Substitutions in a nanobody against a bacterial YgiT-type zinc finger protein

The target is a YgiT-type zinc finger domain-containing protein from bacteria.

Target sequence: MTTYADCSFCGGEVTEKRIDYDYRRQAHLVVISNVPAGVCGQCGEKYFRPDILKKMDETYHDIFDRNQKPQRTLTVPTVSL

Starting nanobody (VHH), numbered sequentially along the chain: EVQVVESGGGLVQPGGSLRLSCAASGFSFGDTLYYMAWYRQAPGNQHERVAIIASSGMTNYPDSVKGRFTISRDNAKNTGYLQMNSLKSEDTAVYYCARFRPDLYDDAEIDYWGQGTQVTVSS

Co-folded model of the target and the binder:
């Protein structure tokens, strides 16, 4: 069950990989590792199964709404240009 | 509450231009997983996607509008746009802004539509 349509943006072949994903929502960031995603080999756009999208949403809420501790944290500087 | 509200439709002559707006509330187009698209529906037809923009800024258009329509967004205003140039009578339709998230199937799951804005190209 790994059939992917060609990329909606460039028509490139989309293949499944395990990626680290920078999930940004409401000015919060959580890096979610080991995410199964379809990745376009030409442009790099990413596609997710609906159950994976739901799991990422649940992860976000666990961290930011329920104050569960992540496995580790990163210090990420921000600057303006 | 999550909403998208389209505006900017109207009556225009063939060859004319219109700019549609899609104002979002209750969520941010700056969030990583929210893509925006414009769809249109003429009477008796199914919805047709006429533009899509990914969170990365990547865009795509079907051949029927490529070169004439341009999708964009302004994350600071939380607003998306569709610039429509060189309009033709076949562009007459109700235009809808849609929010969705990318999935691995062709039929991306659309989770919000606006009420639509009517575009009429007189002929």

All structures and binding effects described here are computed, and none has been measured.

The first candidate changes T to Q at position 32 in CDR1 and L to W at position 104 in CDR3. It ranks worse than the starting design, which remains the template. In that design, binder T32 hydrogen bonds to the backbone of target R24, while binder L104 rests against target Y4 and R49 and pairs its backbone with target F48. The candidate cannot be placed reliably on the target, so its contacts offer no explanation and neither substitution can be singled out.

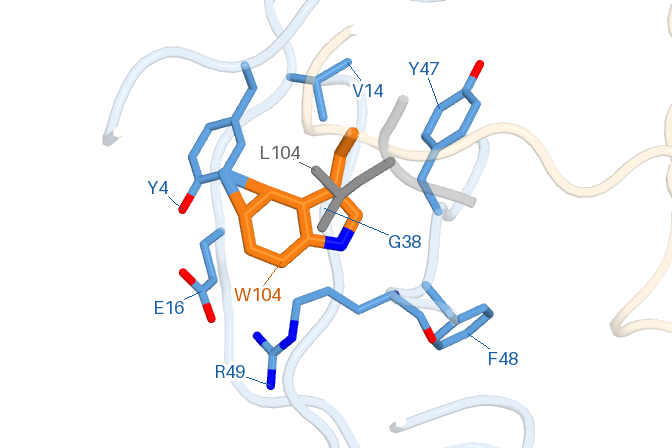
L to W at position 104 near target Y4, F48 and R49, with the old side chain in gray, the new one in orange and target residues in blue. Each close-up shows one of several predicted models, with close polar atoms joined by dashes; the text goes by what most predictions agree on, which may be fewer bonds.

Next comes Y to R at position 35 in CDR1, and the predicted effect is positive. The tyrosine lies against target F9 and hydrogen bonds to target E45. Arginine keeps the F9 contact, forms a salt bridge with E45, and also reaches target Y47 and the backbone of target K46. It probably suits this spot because its long stem can lie along aromatic rings while its charged tip meets the acid. Binder P102 also gains a backbone hydrogen bond with target F48. This candidate becomes the template.

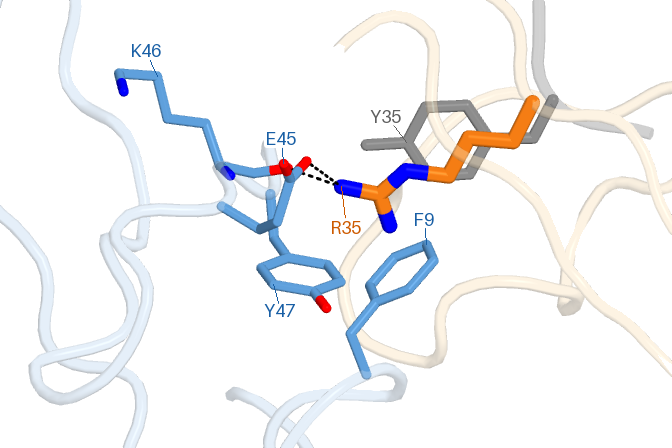
Y to R at position 35, with target F9, E45, K46 and Y47.

Combining A to F at position 54 in CDR2 with R to E at position 101 in CDR3 is predicted to be strongly deleterious. In the template, binder A54 touches target F9, and binder R101 contacts target L53 and forms a salt bridge with target D57. No trustworthy pose emerges for the candidate. Glutamate could repel D57 and phenylalanine could crowd F9, but both ideas are inferences from the old contacts. Neither substitution is kept.

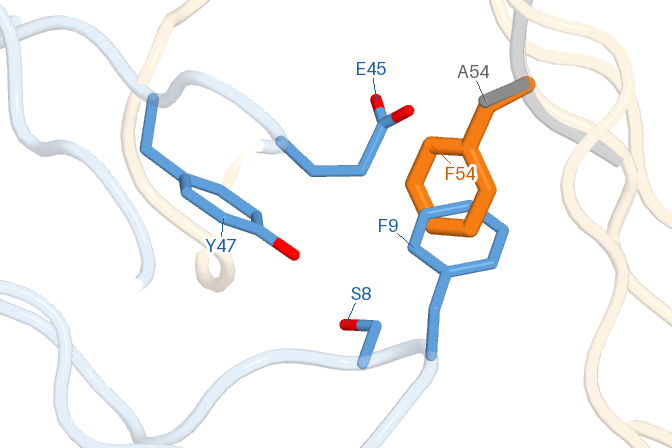
A to F at position 54, overlaid on the template's pose, with target S8, F9, E45 and Y47.

Another candidate carries A to L at position 54, L to Y at position 104 and D to G at position 106. Its predicted affinity is lower, so the template stays. Locally, little looks harmful: the leucine adds a contact with target E45, the tyrosine adds target T2 and a backbone bond with target F48, and the glycine still bonds to target S8, though without the aspartate's packing. However, binder R35 loses its contacts with target F9, K46 and Y47. That disturbance may be the cost, but it cannot be assigned to one substitution.

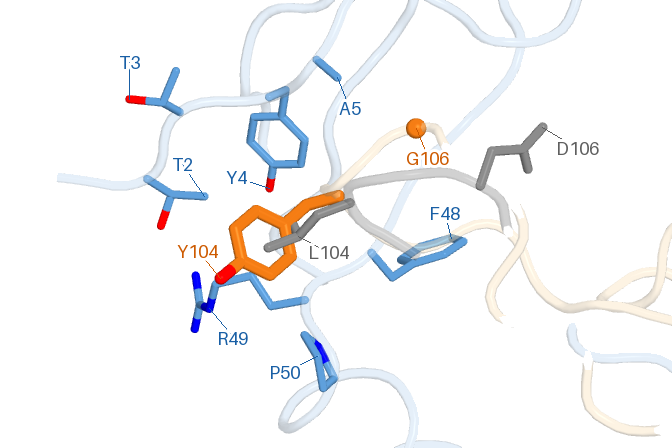
L to Y at position 104 and D to G at position 106, with target T2, Y4, A5, F48, R49 and P50.

With R to P at position 35, D to Y at position 103 and L to V at position 104, the design ranks far worse and is set aside. Proline makes no stable contact with the target, so the arginine's salt bridge to target E45 is gone. The nanobody shifts: the new tyrosine lies against target Y21, K46 and F48, and the valine meets target L53 instead of Y4, R49 and P50. Binder D31 also lets go of target R25 and Q26. Losing the arginine plausibly contributes, though the CDR3 changes may matter too.

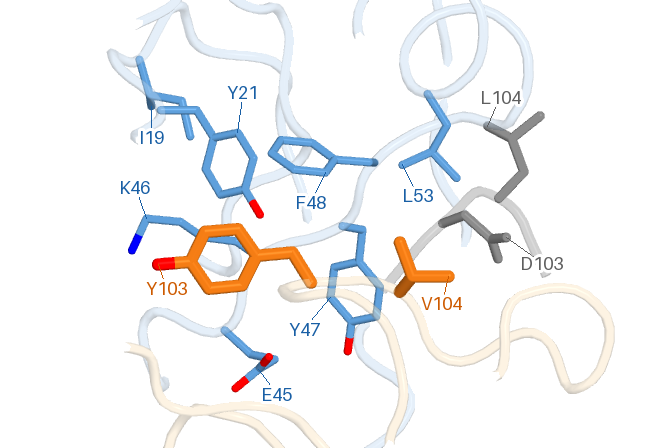
L to V at position 104 and D to Y at position 103, with the old binder overlaid on the new pose, near target Y21, K46, F48 and L53.

The following candidate has L to I at position 33, D to L at position 103 and L to Y at position 104. Together they are computed to be favorable, and all three enter the template. The aspartate at 103 only grazes the target, whereas leucine settles against target P50 and L53, a sensible match of nonpolar surfaces. The tyrosine retains the old contacts at 104 and adds target T2 and F48, including a backbone hydrogen bond with the latter. The isoleucine keeps target Y23 but trades Y21, F48 and L53 for R25. This comparison alone does not show which change supplies the gain.

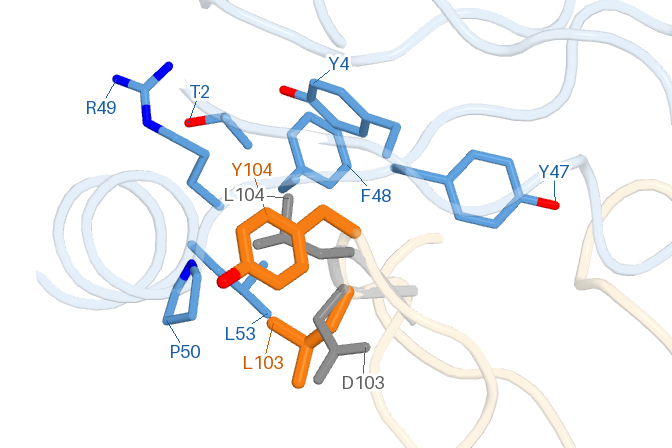
L to Y at position 104 and D to L at position 103, with target T2, Y4, F48, P50 and L53.

R to Q at position 35, paired with I to L at position 52, has a negative predicted effect. Glutamine still touches target F9 but lacks the salt bridge to target E45, the bond to the K46 backbone and the contact with Y47. The leucine in CDR2 stays on target F9 and adds S8. The loss of the long, charged side chain at 35 is therefore the likelier cause, although it is not isolated. The template keeps R35 and I52.

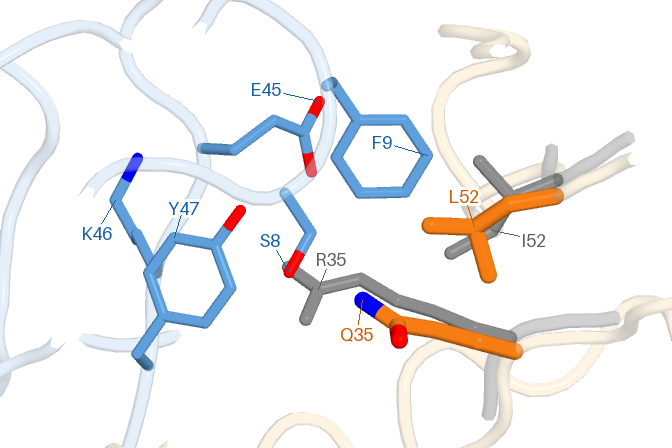
R to Q at position 35 and I to L at position 52, with target S8, F9, E45, K46 and Y47.

L to D at position 103 restores the starting residue there, and it ranks worse. The leucine's packing against target P50 and L53 gives way to glancing contact, presumably because a carboxylate prefers water to a nonpolar patch. Binder I33 and P102 regain some earlier contacts without making up the difference. As a single substitution, this shows that L103 contributes to the predicted binding in its own right, and it stays.

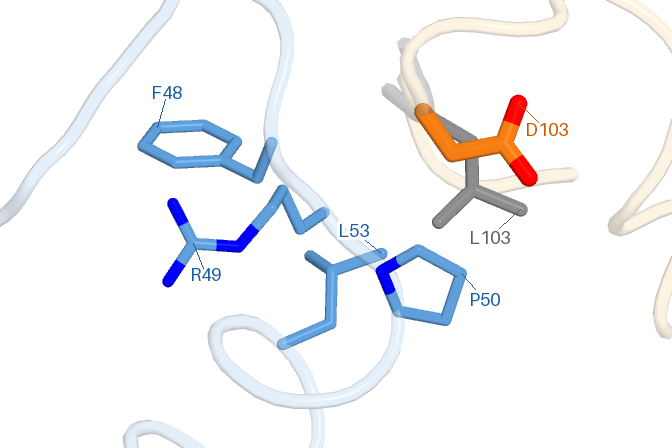
L to D at position 103, with target F48, R49, P50 and L53.

Changing M to R at position 58 in CDR2 and Y to D at position 105 in CDR3 is predicted to be beneficial. The methionine lies against target F9, C43 and E45. Arginine preserves those contacts and adds a salt bridge with E45 and a hydrogen bond to the C43 backbone. Position 105 only brushes target A5 with either residue, so the contacts point to the arginine without proving it responsible. Both substitutions join the template, and target E45 now pairs with binder R35 and R58.

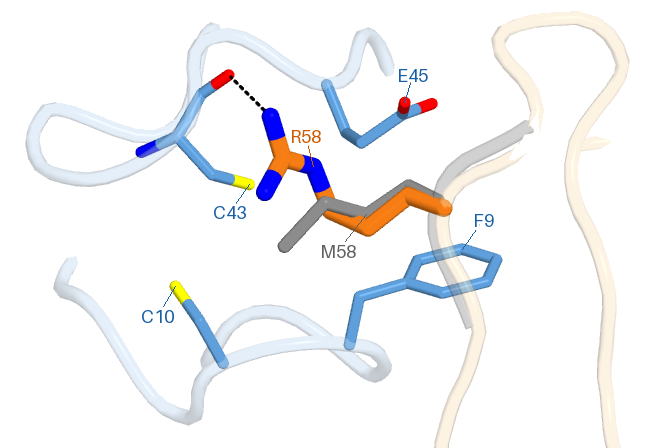
M to R at position 58, with target F9, C10, C43 and E45.

D to S at position 106 in CDR3 is predicted to be neutral. The aspartate's hydrogen bond to target S8 disappears, and serine makes only faint contact with target A5. That bond seems to be worth little, perhaps because water can replace it. The template retains D106.

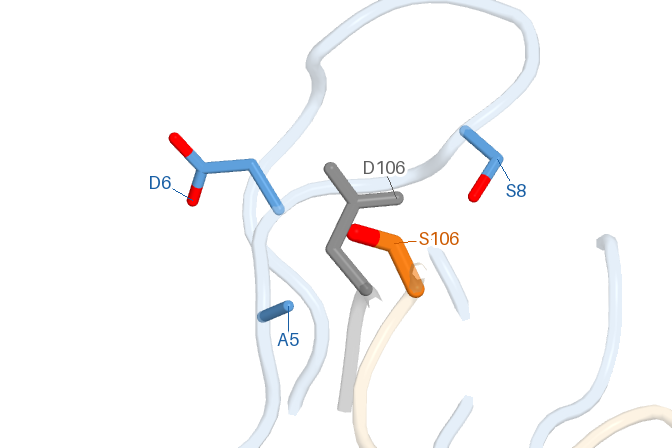
D to S at position 106, with target A5, D6 and S8.

For D to N at position 31 in CDR1, predicted affinity is much lower. Asparagine keeps the contact with target R25 and the bond to the backbone of target Q26, but no longer rests on target R24. Elsewhere, binder I33 moves from target R25 to Y21 and L53, and binder Y104 loses target R49. Since the two side chains are nearly the same shape, the likely explanation is that a negative charge is valuable beside target R24 and R25, even though no salt bridge is modelled. The aspartate stays.

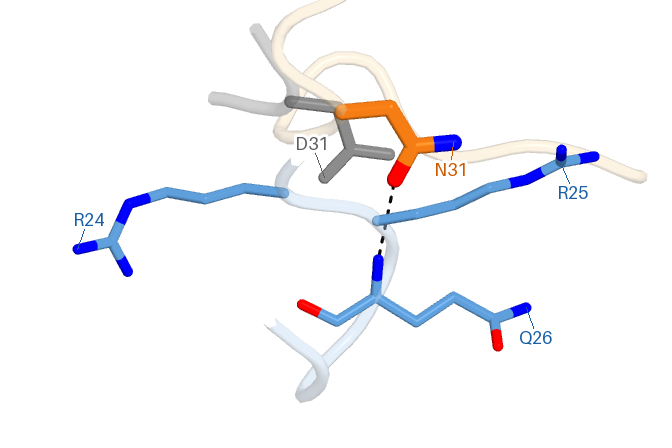
D to N at position 31, with target R24, R25 and Q26.

A candidate with D to T at position 31, R to T at position 58 and D to T at position 105 is computed to be highly unfavorable and is dropped. Its placement on the target is too uncertain to read new contacts from. It removes both the acid beside target R24 and R25 and an arginine that pairs with target E45, and either loss could contribute.

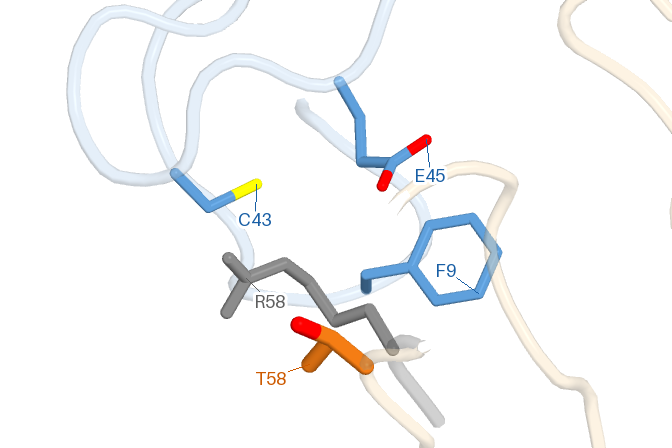
R to T at position 58, overlaid on the template's pose, with target F9, C43 and E45.

G to M at position 26 together with N to D at position 60 ranks far worse. Binder position 26 hardly reaches the target before or after. Binder N60, in CDR2, hydrogen bonds to the backbone of target S8 and F9, and aspartate keeps only the packing against F9. Unlike asparagine, it has no side-chain donor for a backbone carbonyl, which may explain the result. Binder R58 also loses its salt bridge to target E45 and its bond to target C43. The template is unchanged.

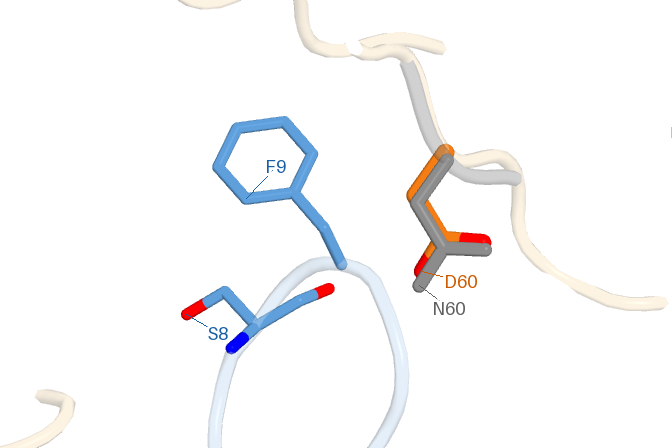
N to D at position 60, with target S8 and F9.

When A to L at position 54 accompanies R to I at position 101, the predicted effect is strongly negative. Isoleucine maintains contact with target L53 but cannot replace the salt bridge to target D57. The leucine touches target F9 and E45, while CDR1 loses contacts with target Y21, R24 and R25. The missing salt bridge is a reasonable suspect, but so is bulk at 54, since every candidate that enlarges that residue ranks worse. Neither change is carried forward.

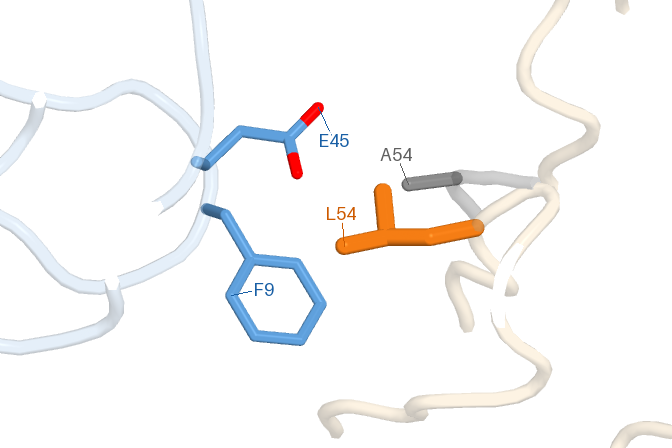
A to L at position 54, with target F9 and E45.

I to V at position 33 ranks about the same as the template. Valine reaches target Y23 and R25 just as isoleucine does, and binder Y34 picks up a hydrogen bond to R25. The extra carbon of isoleucine appears dispensable, but with no clear gain the template keeps I33.

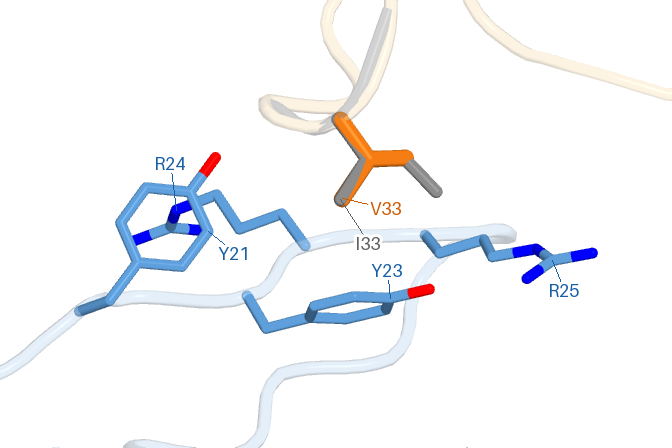
I to V at position 33, with target Y21, Y23, R24 and R25.

S to D at position 56 in CDR2 is predicted to be severely deleterious. Serine hydrogen bonds to target E45, whereas aspartate puts a negative charge next to that acid. Repulsion is the natural inference, and binder R35 also loses its contact with target F9 and its bond to the backbone of target K46. The serine is retained.

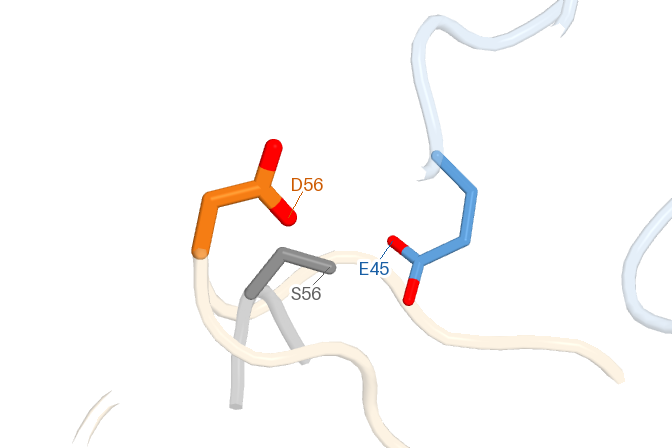
S to D at position 56, with target E45.

The best design overall carries L to I at position 33, Y to R at position 35, M to R at position 58, D to L at position 103, L to Y at position 104 and Y to D at position 105. It ranks far better than the start, and its interface is predicted with moderate confidence.

Final sequence: EVQVVESGGGLVQPGGSLRLSCAASGFSFGDTIYRMAWYRQAPGNQHERVAIIASSGRTNYPDSVKGRFTISRDNAKNTGYLQMNSLKSEDTAVYYCARFRPLYDDDAEIDYWGQGTQVTVSS

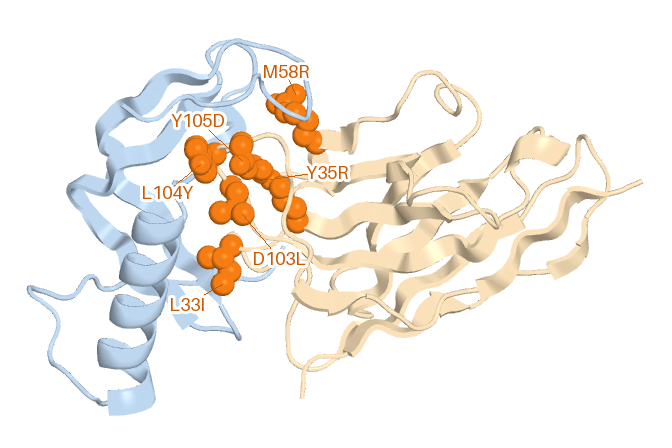
The whole final complex, with the target in pale blue, the binder in pale orange and side chains that differ from the start as orange spheres.

Around target F9 and E45, the predictions favor side chains that pack against the ring while offering positive charge or a hydrogen bond to the acid. Arginine at binder position 35 has the most direct support, and arginine at 58 probably helps in the same way. Nearby, they favor serine at 56, asparagine at 60 for the target backbone and, less certainly, a small residue at 54.

In CDR1, the predictions favor aspartate at 31 beside target R24 and R25, with binder T32 bonding to the target backbone and either isoleucine or valine at 33. In CDR3, they favor a nonpolar residue such as leucine at 103 against target P50 and L53. Binder P102 and Y104 pair with the target backbone and binder R101 meets target D57, though their individual value is untested, while position 106 accepts serine as readily as aspartate. The changes to avoid are aspartate at 56, 103 and probably 60, loss of the negative charge at 31, and probably removal of the arginines that face the target's acids.